The target was the FAD/FMN-containing dehydrogenase from Azotobacter chroococcum.

Target sequence: MRFFAGIVLCLAPFWAQALEVGERLAPWTLLDQHDQACSLSEETRILLVARSMDGARLVESALKARPQGYLEARRVVFVADISRMPSLIARLFAVPAMRDYPYRVLLDRDARVASRYPGDPAKVLWLDLEQGQLRARREFGDAGALAAALEQVTP

Starting binder sequence: GEEELEALTLKFVSLYFAFLRRIRRRRGRRGEEEAEERVKRFRRLMMEKFFDALDDPPDPDELQSKTLEIINQ

Predicted structure:
Amino acid sequence: MRFFAGIVLCLAPFWAQALEVGERLAPWTLLDQHDQACSLSEETRILLVARSMDGARLVESALKARPQGYLEARRVVFVADISRMPSLIARLFAVPAMRDYPYRVLLDRDARVASRYPGDPAKVLWLDLEQGQLRARREFGDAGALAAALEQVTP
Amino acid sequence: GEEELEALTLKFVSLYFAFLRRIRRRRGRRGEEEAEERVKRFRRLMMEKFFDALDDPPDPDELQSKTLEIINQ
Repeated sequence: MRFFAGIVLCLAPFWAQALEVGERLAPWTLLDQHDQACSLSEETRILLVARSMDGARLVESALKARPQGYLEARRVVFVADISRMPSLIARLFAVPAMRDYPYRVLLDRDARVASRYPGDPAKVLWLDLEQGQLRARREFGDAGALAAALEQVTP
Repeated sequence: GEEELEALTLKFVSLYFAFLRRIRRRRGRRGEEEAEERVKRFRRLMMEKFFDALDDPPDPDELQSKTLEIINQ
């Protein structure tokens, strides 16, 4: 009994702040840069999350030479947390620029989705999903590594 | 803070409309597609410069100088 109490106290803060493998992700819907709705579904295999300009640049660099539909073919969904961006900057500069991207960007304007998935804001969070459940979690700080990981995903 | 973020935002918005006015004055001798491409490049540049300024705020004189360089391209 005393041994289990000590172990629980050491782990309690750890469990309060981490996603667990096997956890089912709550559903959500966001609009993309073209105002089209996209939902997290059980068919989603990879959720990418960027919550900074550094993260967004990593994804852009990794997808630079890839054709339109590259992420969709791999069942990858990309969420960008733009909640810290002033609305005028997003409206006039960021969203119009994203409309020229050959990939879909789901816009989390209020951090209501990205805040569910903690991680290093300077990196890209990668969640491996199976039937809506978390299987593994990675973070990428290098565009080449992200590009290589995406290419290994079979369409 | 919030006051500095608002001032930076308004500065960048002002730059954007100044750029648009300059493009409209010159558009009569250029194709519409050329003007659209310049506007797309400017939006991307402004987005990138805004976030650079958030991470490493320039002094007011430096921001003004860099702004004028962008408009005059």

All structures and outcomes here were computed, and none was confirmed by experiment.

With A18E/K49Q/L54K, the binder's predicted affinity for the target rose sharply, and this candidate became the current lead. Binder L54 had made no steady contact, but in a shifted pose K54 hydrogen-bonded to the backbone of target S83 and R84 and rested against R84, M85 and P86. Binder positions 18 and 49 stayed off the interface, so K54 was the likeliest contributor, though it was not tested alone.

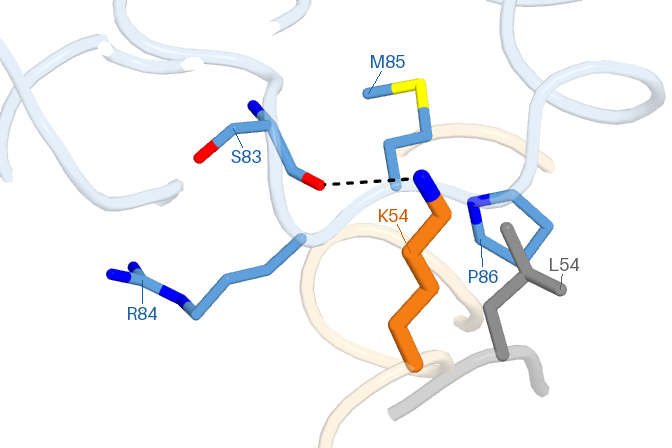
L54K near target S83, R84, M85 and P86, with the old binder laid onto the new pose, the old side chain gray, the new one orange and target residues blue. Here and below, any dashes link polar atoms that lie close in one sampled model; a bond that most other predictions lack is treated as absent in the text.

The F51W/D55A variant's predicted affinity increased, and both changes were kept. Binder F51 had sat among target S52, M53, I82 and M85, and the larger tryptophan also reached A56 and M98. Binder A55 traded a salt bridge with target R84 for a backbone hydrogen bond. Either a fuller pocket or that new bond may have helped.

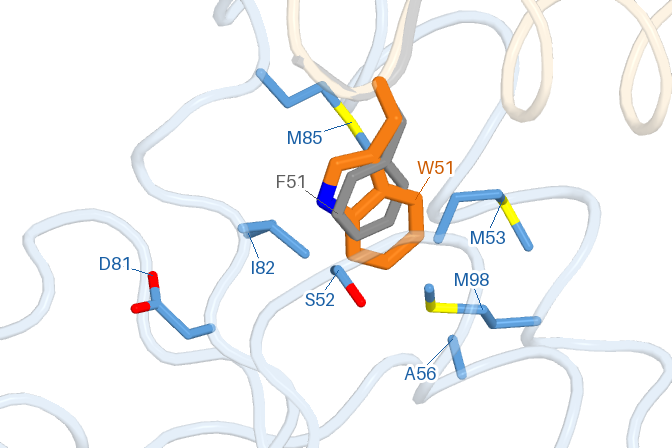
F51W among target S52, M53, A56, I82, M85 and M98.

I'd call R43F/R44M/D52E a heavy loser for predicted binding. Binder R43 had lain against target F93 and P96, whereas F43 found no steady partner. Binder M44 touched target F93 but gave up the salt bridge to E60. Those losses apparently outweighed anything from binder E52, which kept the bridge to target R84 and added a hydrogen bond to the M53 backbone.

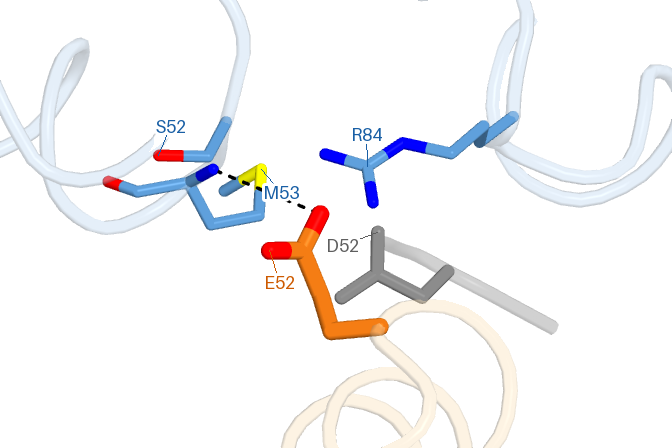
D52E beside target S52, M53 and R84.

K40Q, compared with the current lead, produced about equivalent predicted binding and was not kept. Both lysine and glutamine only grazed target D100, so there was probably little to lose by removing the charge.

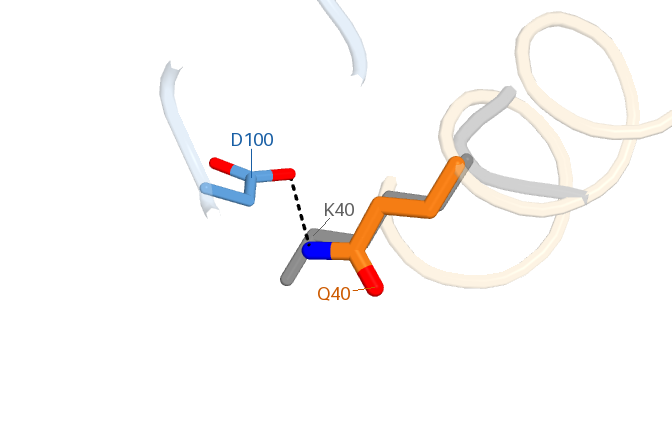
K40Q near target D100.

After M46F/W51M, the modelled affinity was far lower. Binder position 46 still touched target F93, but the pose moved, and M51 retained only target M53 from the tryptophan's pocket, losing the backbone hydrogen bond to M85. Binder E48 also lost its salt bridge to target R57. A flexible methionine may have anchored this region less well than a broad ring.

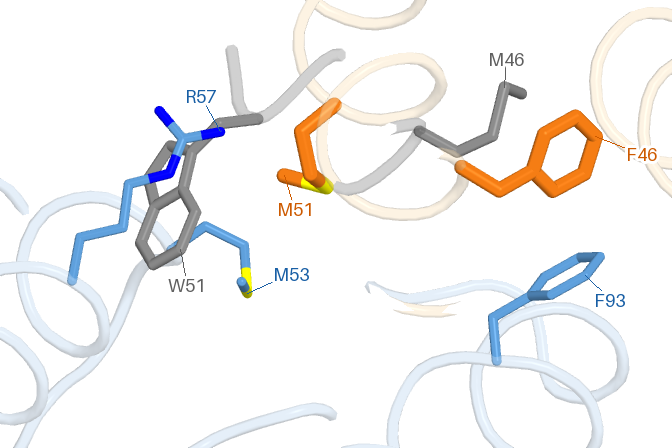
W51M and M46F with target M53, R57 and F93, the old binder laid onto the new pose.

F42L/M47Y/A53Q was roughly binding-neutral in the prediction, leaving the current lead in place. Binder Y47 kept the methionine's contacts with target M53 and A94, added M85, F93 and A97, and hydrogen-bonded to Y101. Meanwhile, binder L42 let go of target F93, and binder Q53 and K54 lost their backbone bonds to target R84. The gains and losses may have cancelled.

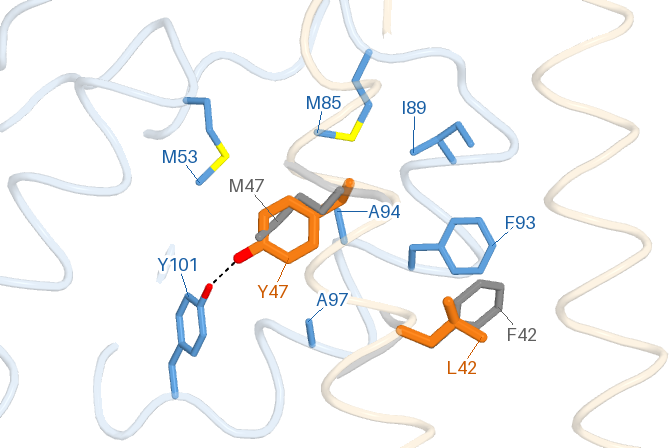
M47Y and F42L with target M53, M85, F93, A94, A97 and Y101.

With W51Y/K54L, the predicted affinity fell steeply. Binder Y51 touched only target M53 in the pocket, and binder L54 lost the lysine's hold on target R84, M85 and P86. Loosening these neighbouring anchors together plausibly explained the size of the drop.

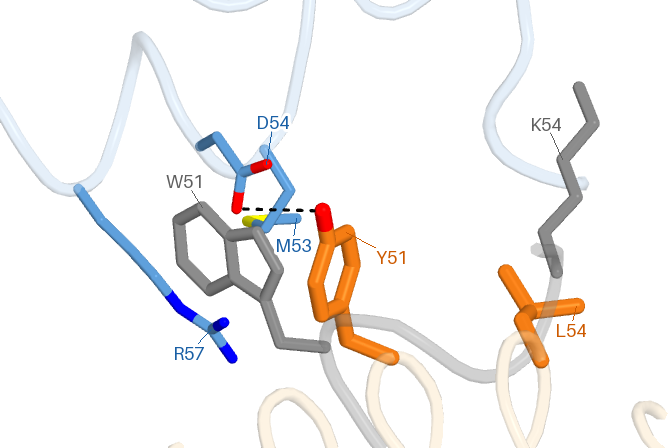
W51Y and K54L with target M53, D54 and R57, the old binder laid onto the new pose.

The E6V/W51Y/A53K variant's computed affinity decreased. This time binder Y51 stayed in the pocket and kept the backbone bond to target M85, missing only M98. However, binder V6 merely brushed target L88, where glutamate had packed, and binder K53 lost the alanine's contact with target P86 and its bond to R84. The cost could not be pinned on any one change.

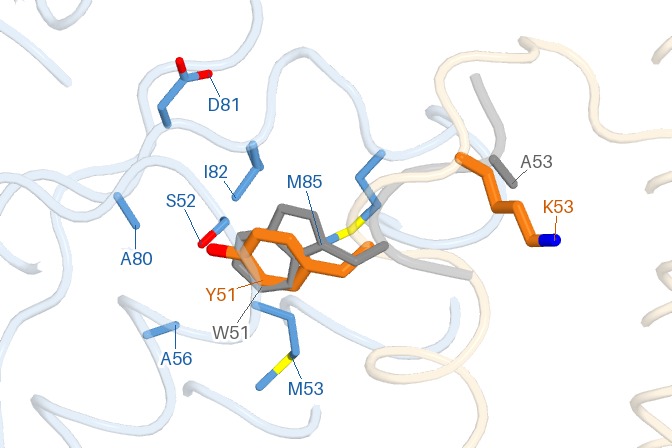
W51Y and A53K with target S52, M53, A56, I82 and M85.

I'd call W51Q/A53V a loser for predicted binding. Binder Q51 gained a hydrogen bond to the backbone of target M53 but no longer reached A56, I82 or M98, suggesting that a polar amide was a poor match for this greasy pocket. Binder V53 still touched target P86, although both it and K54 lost their backbone bonds to target R84.

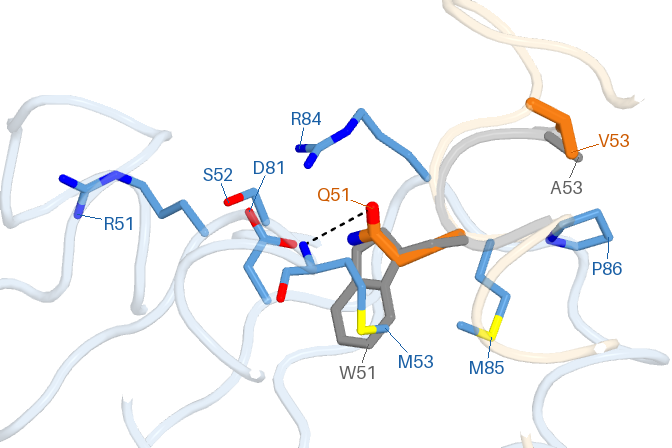
W51Q and A53V with target S52, M53, R84, M85 and P86.

E6N/K40R produced much the same predicted binding as the current lead and was set aside. Binder N6 lay against target L88 as the glutamate had, and binder R40, like the lysine, only skimmed target D100.

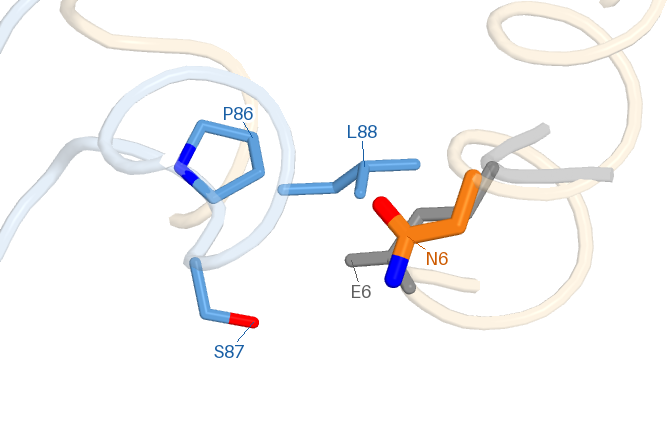
E6N near target P86, S87 and L88.

After G31S, the predicted affinity was higher, and this candidate became the current lead. Neither residue at this binder loop position made steady contact with the target. Elsewhere, binder T9, V13 and Y16 picked up target I89, L88 and F93, respectively, while binder E6 left target L88 and binder K54 left target M85 and P86. Serine is less flexible than glycine and may have adjusted how the helices sat, but no direct contact explained the gain.

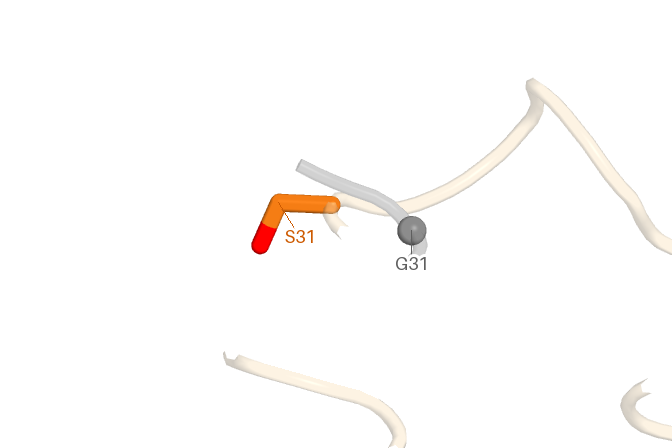
G31S, with no target residue close enough to be drawn.

R44Y/F50M/W51F was about binding-neutral as modelled and was not carried forward. Binder Y44 replaced the salt bridge to target E60 with a hydrogen bond and packing, and removed a positive charge close to target R57. Binder M50 kept the contacts with target P86 and I89. Binder F51 held most of the pocket but lost target A80, M98 and a hydrogen bond to the D81 backbone. Either phenylalanine was adequate here or the accompanying changes compensated.

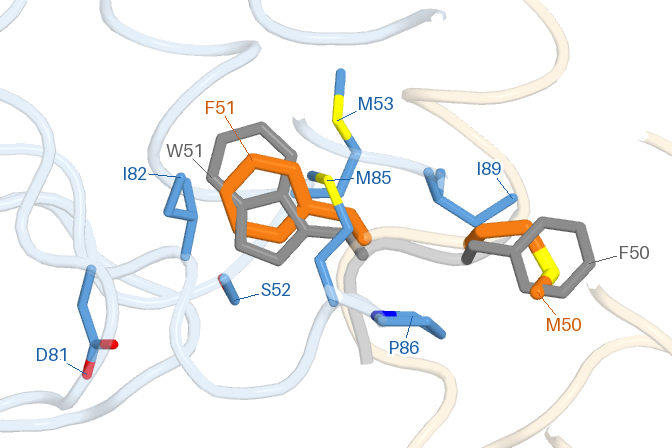
W51F and F50M with target M53, D81, I82, M85, P86 and I89.

With M47A, the expected affinity stayed about where it was, and the current lead kept its methionine. Alanine still touched target A94 but lost M53 and M98, while binder D52 gained a hydrogen bond to the target M53 backbone. A long side chain at position 47 therefore seemed dispensable.

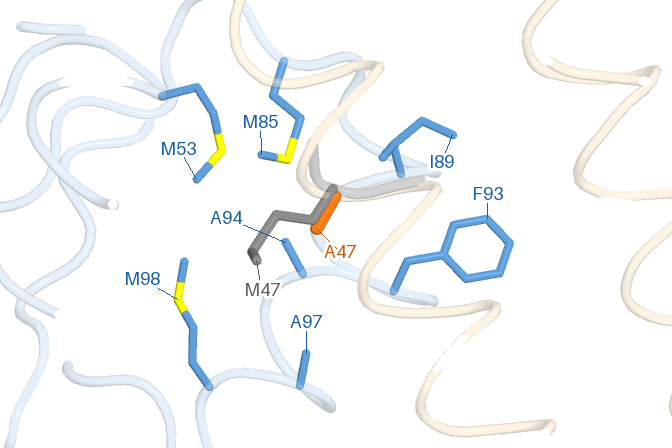
M47A with target M53, F93, A94 and M98.

The R43H/M46G variant's predicted affinity was roughly maintained, and neither change was kept. Binder H43 preserved the arginine's contacts with target F93 and P96 and added A97. Binder G46 gave up most of the packing against target F93, but binder F12 now met target I89 and F93, perhaps making up for it.

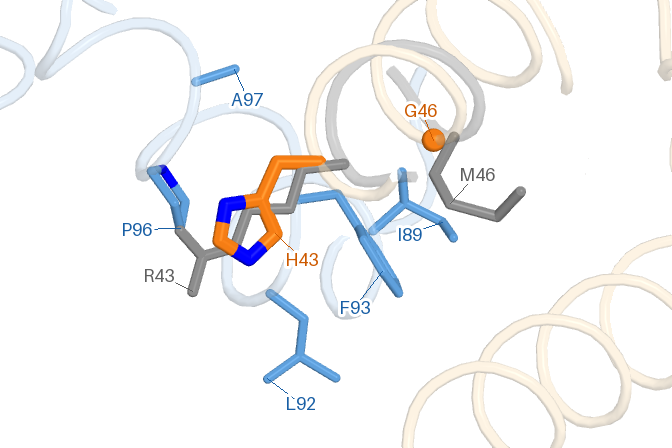
R43H and M46G with target I89, L92, F93, P96 and A97.

I'd call R43Q/M47P a loser for predicted binding, by a wide margin. Binder Q43 lost target P96 and scarcely reached F93, P47 made no steady contact, and binder F50 came away from target P86. Since alanine had been tolerated at position 47, proline's tendency to disrupt a helix was a likelier culprit than its size, though R43Q may have contributed.

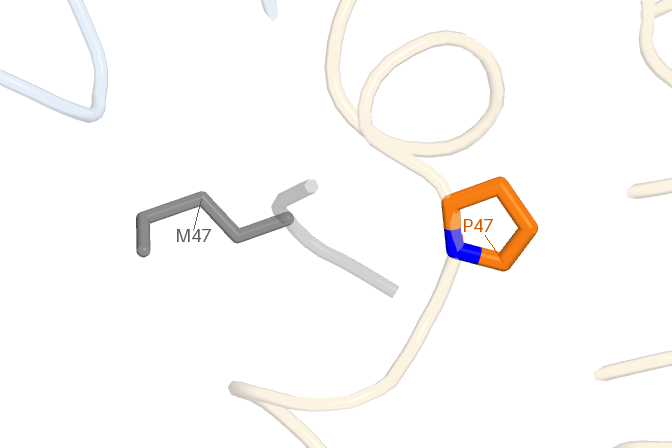
M47P, with the old binder laid onto the new pose and no target residue close enough to be drawn.

E48Y/D52S/K54M produced far looser predicted binding than the current lead. Binder Y48 gained a hydrogen bond to target E60 but lost the salt bridge to R57. Binder S52 touched target M53 but lost the bridge to R84. Binder M54 lay against target R84 and M85 without the lysine's hydrogen bonds to the S83 and R84 backbone. The new contacts apparently could not replace this polar network.

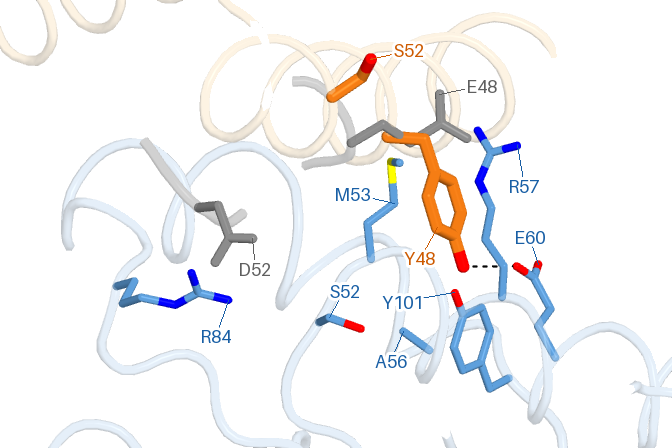
E48Y and D52S with target S52, M53, R57, E60 and R84.

The best design overall carried A18E/G31S/K49Q/F51W/L54K/D55A. It was predicted to bind far better than the start, with a confidently modelled interface.

Final binder sequence: GEEELEALTLKFVSLYFEFLRRIRRRRGRRSEEEAEERVKRFRRLMMEQFWDAKADPPDPDELQSKTLEIINQ

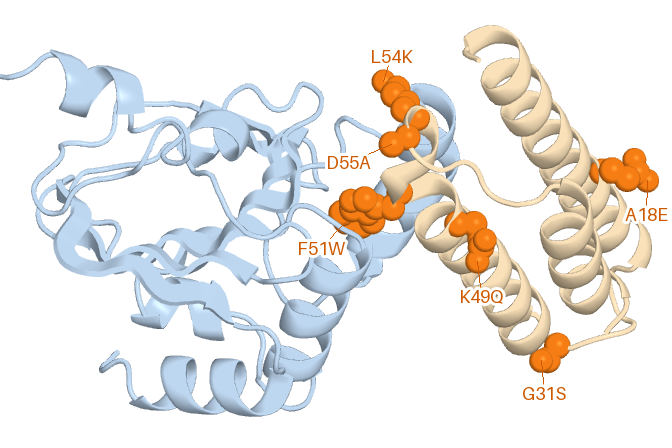
The whole final complex, with the target pale blue, the binder pale orange and the side chains that differ from the start as orange spheres.

For this target, the predictions favored a large aromatic residue at binder position 51, in the pocket lined by target M53, A56, I82, M85 and M98. Tryptophan reached furthest and phenylalanine was tolerated, while candidates with methionine, glutamine or tyrosine there did worse, always alongside other changes. They also favored lysine at binder position 54, bonded to the backbone of target S83 and R84, and acids at binder positions 48 and 52, facing target R57 and R84. Alanine at binder position 53 kept a backbone bond that candidates with larger residues lost.

Around these anchors, the predictions favored covering the target's hydrophobic P86, L88, I89, L92 and F93 with binder T9, V13, Y16, F17 and F50, with arginine or histidine at position 43 against target F93 and P96. Serine at binder position 31 helped from a distance, while positions 40, 46 and 47 allowed some variety. The things to avoid, by these predictions, were proline in the contacting helix, an underfilled pocket around position 51, and stripping the charges from positions 48, 52 and 54 together.